Scientist: The target is a non-specific serine/threonine protein kinase from Ignicoccus.

Target sequence, possibly a single domain: MNLLAKGAEAEVYLAKYWGCKAVYKVRKPKAYRHPKLDLRLRYERTRNEFNNMLRAYKEGMNVPTPYDVDYNEYSIVMEYIEGTPLSEKVEAWAIEEAGRQLAILHSADIAHWDYTTANLIIKGRKLFIIDFGLSRKTKSDIEKAIDAHLMIRSFLSAHPGREDLVDRFWKGYSEFGEAEKMRELTKQIELLGRYVKERRKTVW

Starting nanobody, numbered sequentially: QVQLVESGGGLVQAGGSLRLSCAASGFPPEGGFRAWYRQAPGKEREWVAAIGAVSGYIKYADSVKGRFTISRDNAKNTVYLQMNSLKPEDTAVYYCYVQYGGQYWGQGTQVTVSA

Colleague: All structures and binding effects here are model predictions, so experiments might show something different.

Scientist: What happens with F33->L + G101->R, in the binder's CDR1 and CDR3?

Colleague: Predicted affinity is much lower. Binder F33 lies against target E59, I104 and F176, while binder G101 hydrogen-bonds through its backbone to target G60 and K126. The variant has no reliable pose, and neither swap can be singled out.

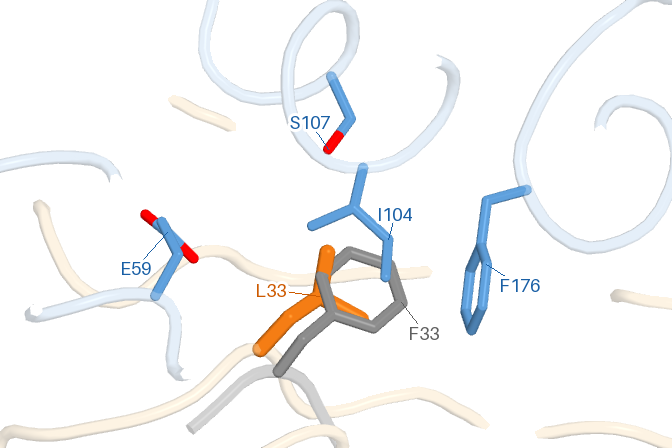
F33->L near target E59, I104 and F176, with the old side chain gray, the new one orange and target residues blue. These views use one predicted model apiece and draw its polar contacts as dashes; the text follows the consensus of the predictions, so the two can differ.

Scientist: And S55->D, in CDR2?

Colleague: Predicted affinity decreases. The serine rests against target A108. Aspartate's placement is uncertain, but its charge may be unwelcome between that alanine and the target's acidic E59.

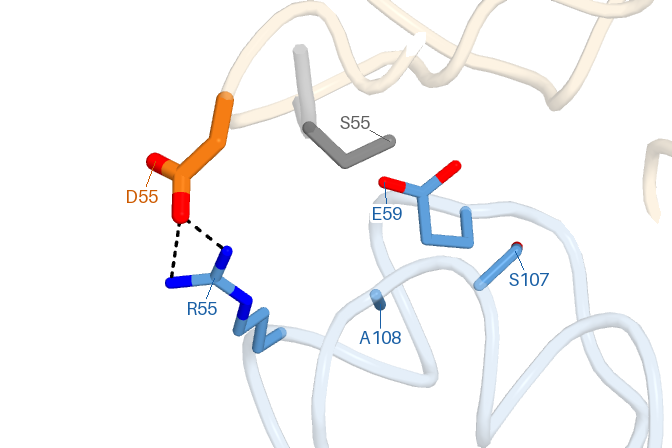
S55->D beside target R55, E59 and A108.

Scientist: How about G31->I + Q99->N?

Colleague: That variant is far less likely to bind, by the model. In CDR1, G31 only grazes target K58. In CDR3, Q99 hydrogen-bonds to target G60, N62, R100 and Q101. The shorter asparagine might not reach those partners, though the bulky isoleucine could also be responsible.

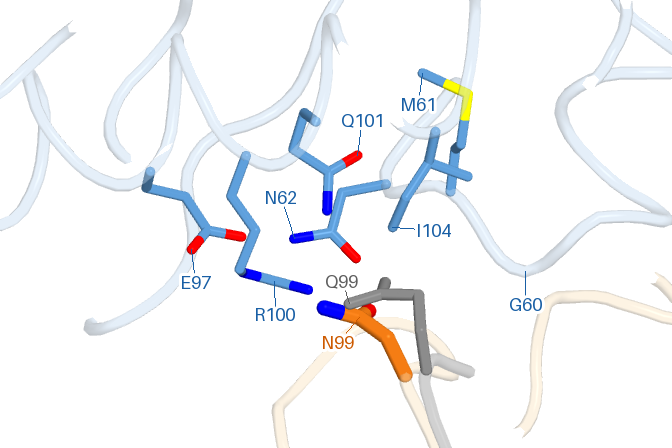
Q99->N overlaid on the earlier pose, with target G60, N62, R100 and Q101.

Scientist: What does G101->T do?

Colleague: It sharply lowers predicted affinity. Threonine branches right beside the backbone, so it may disfavor the loop shape that lets this position bond to target G60 and K126.

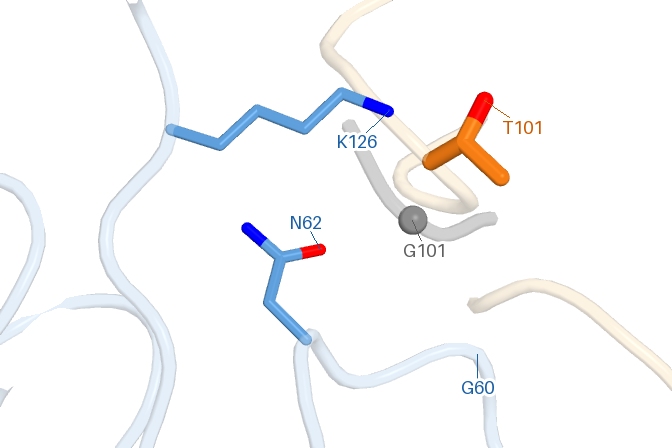
G101->T overlaid on the earlier pose, with target G60, N62 and K126.

Scientist: And G52->T, in CDR2?

Colleague: Predicted affinity is lower. This glycine hardly meets target E59, and the variant cannot be placed reliably, so the contacts leave the loss unexplained.

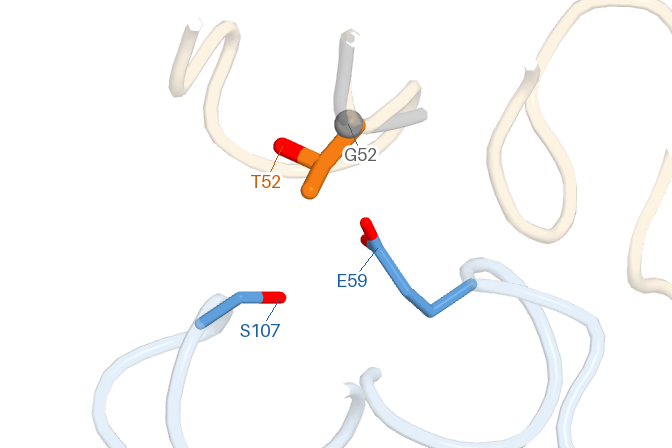
G52->T overlaid on the earlier pose, with target E59 and S107.

Scientist: What about Y57->H + Q103->H on the binder?

Colleague: Predicted affinity decreases steeply. CDR2's Y57 leans on target S107 and hydrogen-bonds to the backbone of target F176, while CDR3's Q103 lies along target R100. Histidine could disturb either site, and their effects are not separated.

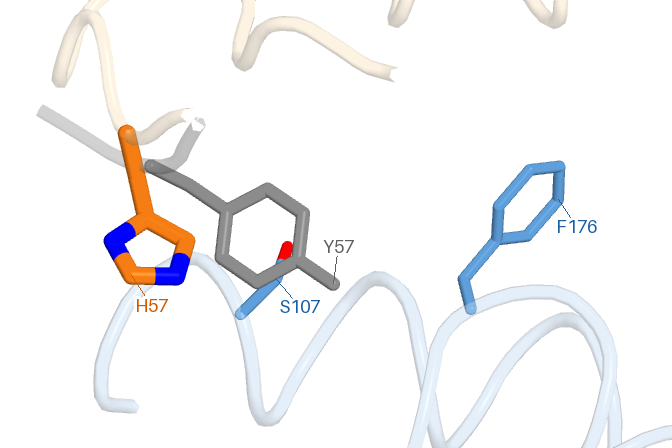
Y57->H overlaid on the earlier pose, with target S107 and F176.

Scientist: How does A53->Y + Y57->F fare, both in CDR2?

Colleague: By the model, it is much less likely to bind. Binder A53 sits against target E59 and bonds to it through the backbone, an arrangement tyrosine might crowd. Phenylalanine also lacks the hydroxyl that bonds to target F176. Either could matter.

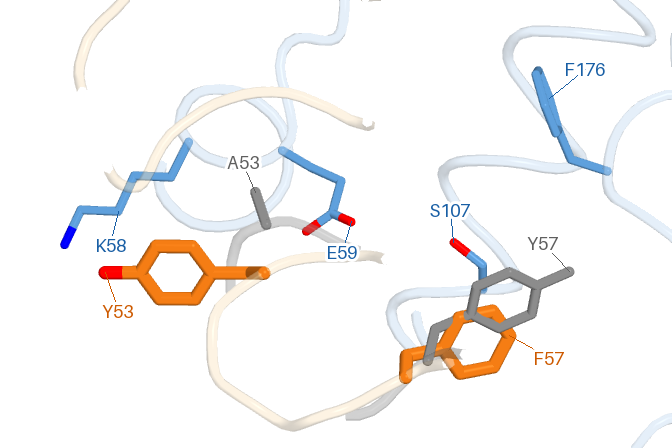
A53->Y + Y57->F overlaid on the earlier pose, with target K58, E59, S107 and F176.

Scientist: And F33->N?

Colleague: Predicted affinity is far lower. The phenylalanine covers target I104 and F176, and a small polar amide is probably a poor partner for that hydrophobic patch.

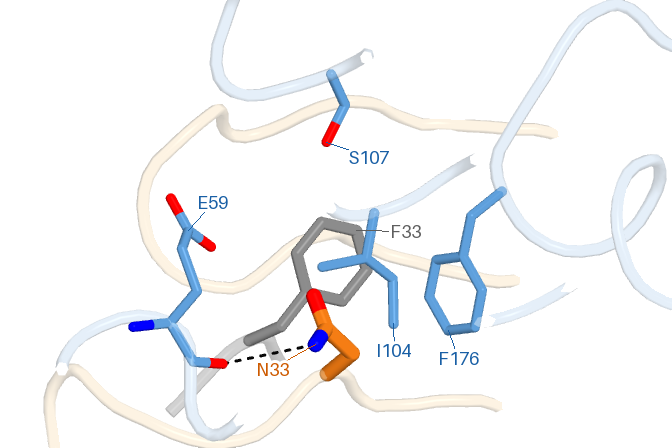
F33->N near target E59, I104 and F176.

Scientist: What about its CDR1 neighbor, with G32->I?

Colleague: There is a large decrease in predicted affinity. Binder G32 makes a backbone-to-backbone hydrogen bond with target K58. Such a close approach may leave no room for a branched side chain.

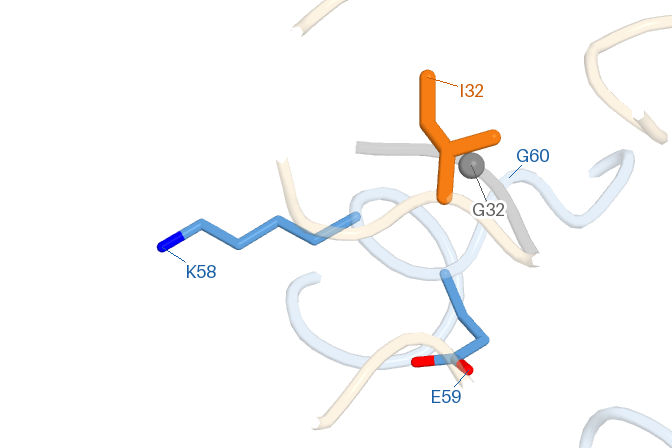
G32->I overlaid on the earlier pose, with target K58, E59 and G60.

Scientist: And G32->D?

Colleague: Predicted affinity is again much lower, although aspartate could in principle pair with target K58. Neither replacement yields a dependable pose, which suggests that glycine's small size or backbone freedom is what counts.

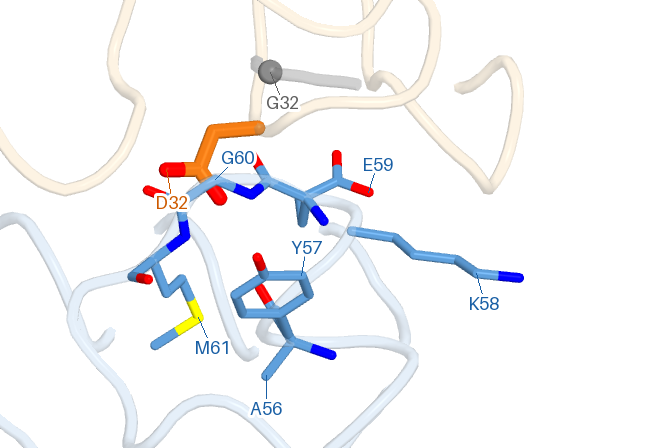
G32->D overlaid on the earlier pose, with target Y57, K58 and E59.

Scientist: What comes of A50->M + G101->R, in CDR2 and CDR3?

Colleague: Predicted affinity increases, and this becomes the running best. Methionine touches target F176 as alanine did, but offers a longer hydrophobic chain. Arginine keeps glycine's backbone bonds and adds a salt bridge to target E79, a hydrogen bond to target T65, and packing against target Y57 and F128. Its long stem and charged tip seem suited to that mixed surface, but the gain belongs to the pair.

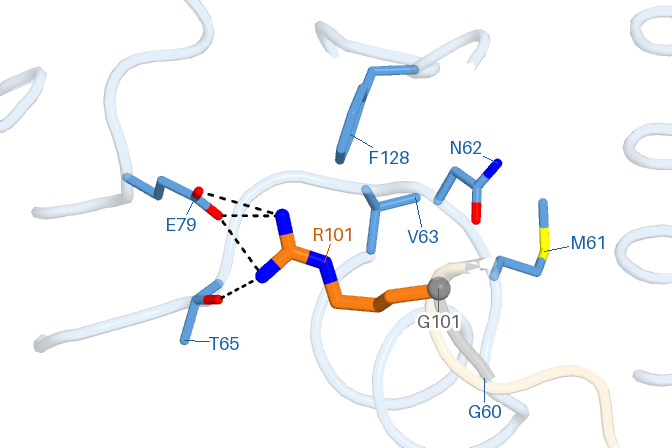
G101->R among target G60, T65, E79 and F128.

Scientist: What does S55->D do on this background?

Colleague: Predicted affinity is far below the running best. Serine still sits against target A108, and the aspartate variant has no trustworthy pose, possibly from the same charge mismatch.

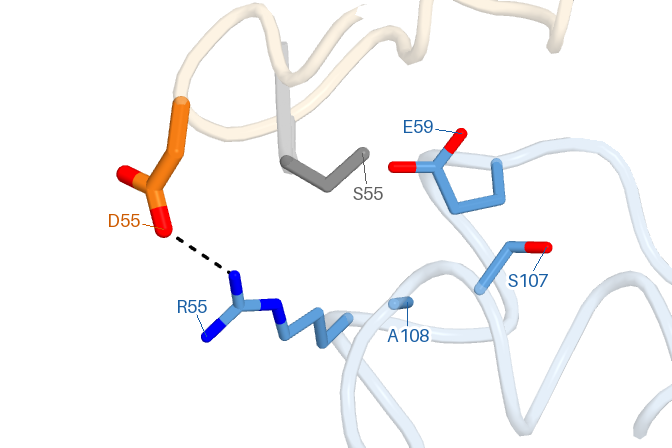
S55->D with target R55, E59, S107 and A108.

Scientist: And Y97->A, in CDR3?

Colleague: Binding becomes far less likely, by the model. The tyrosine hydrogen-bonds to target R100 and presses against target F176. Alanine is presumably too short to replace either contact.

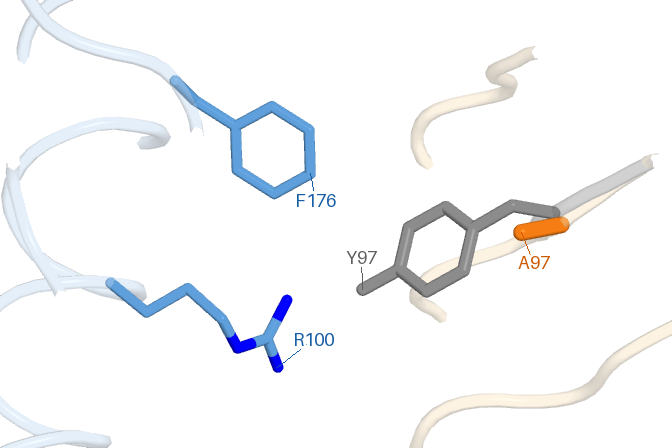
Y97->A overlaid on the earlier pose, with target R100 and F176.

Scientist: How about Q99->H?

Colleague: Predicted affinity decreases greatly. Glutamine lies against target I104 while bonding to target N62, R100 and the G60 backbone. A rigid ring probably cannot arrange its polar atoms to match that flexible amide.

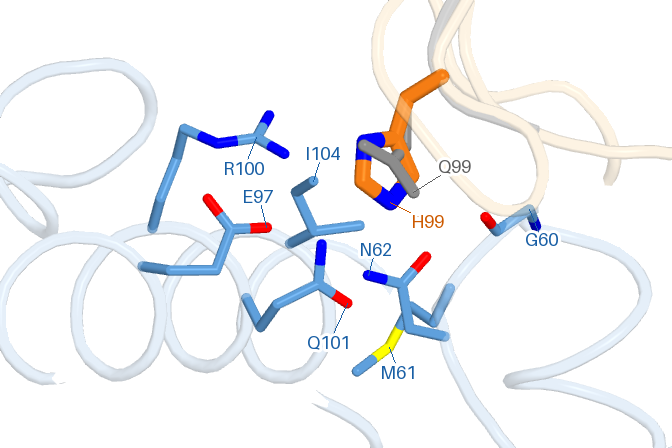
Q99->H overlaid on the earlier pose, with target G60, N62, R100 and I104.

Scientist: What about S55->W + R101->Q?

Colleague: Predicted affinity is much lower. Glutamine cannot form arginine's salt bridge with target E79, and tryptophan may be too large beside target A108. The two changes come together, so their shares are unknown.

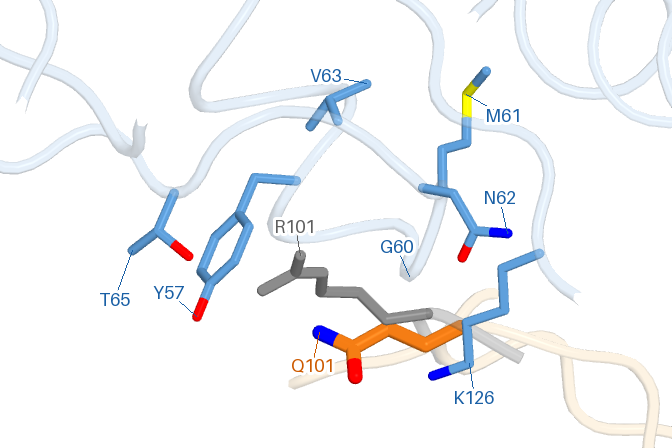
R101->Q near target Y57, G60, T65 and K126.

Scientist: And F33->L as a single swap?

Colleague: Predicted affinity is higher, so leucine joins the running best. It keeps the backbone bond to target E59 and the contact with target F176, but leaves target I104, which does not explain the gain. This design differs from the poor F33->L + G101->R variant only by binder M50, so methionine matters in this combination, perhaps by complementing the smaller leucine around target F176.

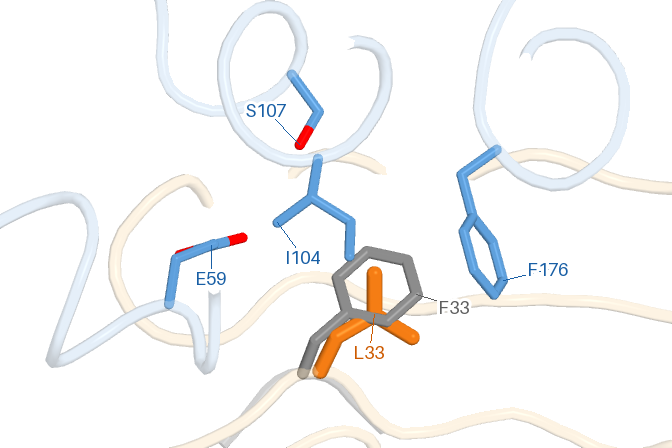
F33->L beside target E59, I104, S107 and F176.

Scientist: What happens with S55->D + Q103->N?

Colleague: Predicted affinity decreases. Aspartate forms a salt bridge with target R55, asparagine hydrogen-bonds to target R100, and some packing is gained on target I104 and F176. However, serine's contact with target A108 disappears, as do the hydrogen bonds it now makes to target E59. Binder Q99 also loses its bonds to target G60 and N62, and binder K59 its bond to target G177. Those losses plausibly outweigh the new contacts.

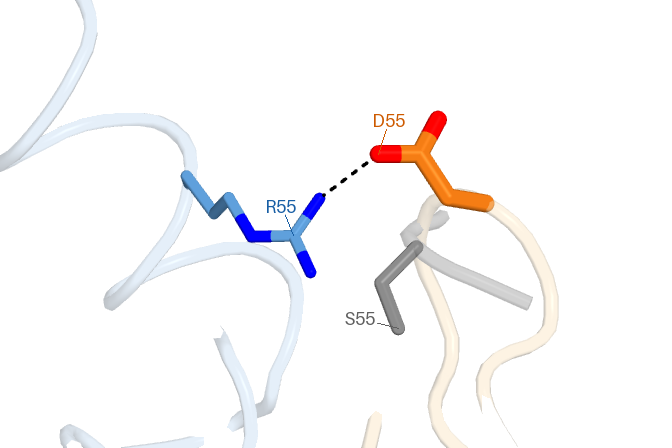
S55->D beside target R55, with the earlier binder overlaid on the new pose.

Scientist: And A35->S + Y57->H, in CDR1 and CDR2?

Colleague: This variant is more likely to bind, by the model, and both swaps are kept. Binder position 35 only brushes target F176 before and after, and histidine rests on target S107 as tyrosine did, so the contacts offer no clear reason. The tyrosine's original bond to target F176 is already absent in the preceding design, which may make it easier to replace.

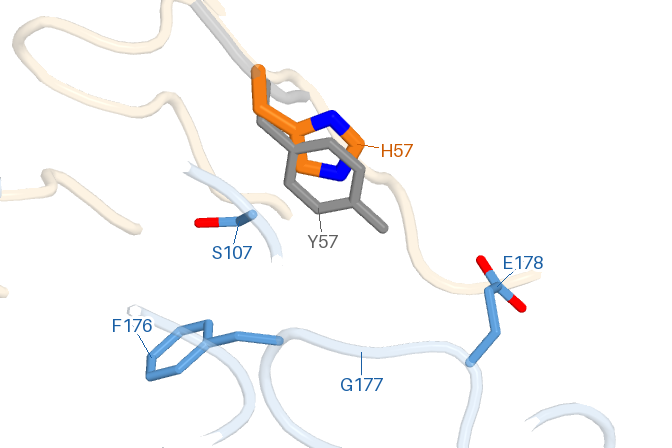
Y57->H near target S107, F176, G177 and E178.

Scientist: Which design is best overall?

Colleague: That last one, carrying F33->L + A35->S + A50->M + Y57->H + G101->R. Its predicted affinity is far higher than the starting nanobody's, and its interface is modelled with confidence.

Final sequence: QVQLVESGGGLVQAGGSLRLSCAASGFPPEGGLRSWYRQAPGKEREWVAMIGAVSGHIKYADSVKGRFTISRDNAKNTVYLQMNSLKPEDTAVYYCYVQYRGQYWGQGTQVTVSA

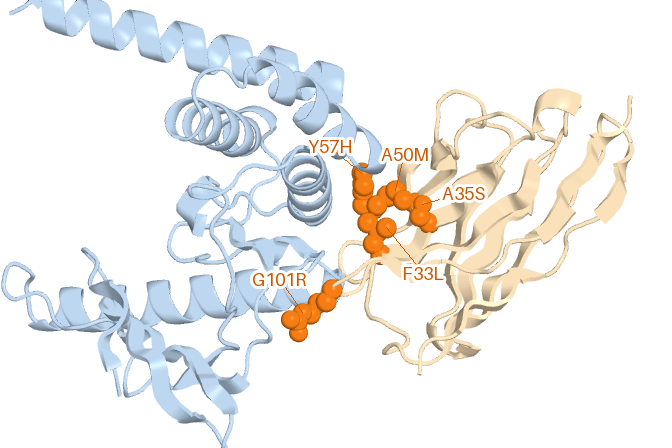
The final complex, with the target pale blue, the binder pale orange and side chains that differ from the start as orange spheres.

Scientist: So what does this target want from a binder?

Colleague: The predictions favor hydrophobic cover for target F176, supplied by binder L33, M50 and Y97. Along the target loop around G60 and N62, they favor the amide of binder Q99, together with a long, positive R101 that reaches target E79. Beside target K58 and E59, they favor small binder residues that make backbone hydrogen bonds: G32, A53 and S55. Binder S35 and H57 help as a pair.

On the binder, they argue against aspartate at 55, a polar amide at 33, threonine at 52 or 101, histidine at 99, truncating Y97 and replacing G32. Context matters too, since L33, H57 and R101 each appear in a poorly rated variant as well as in the best one.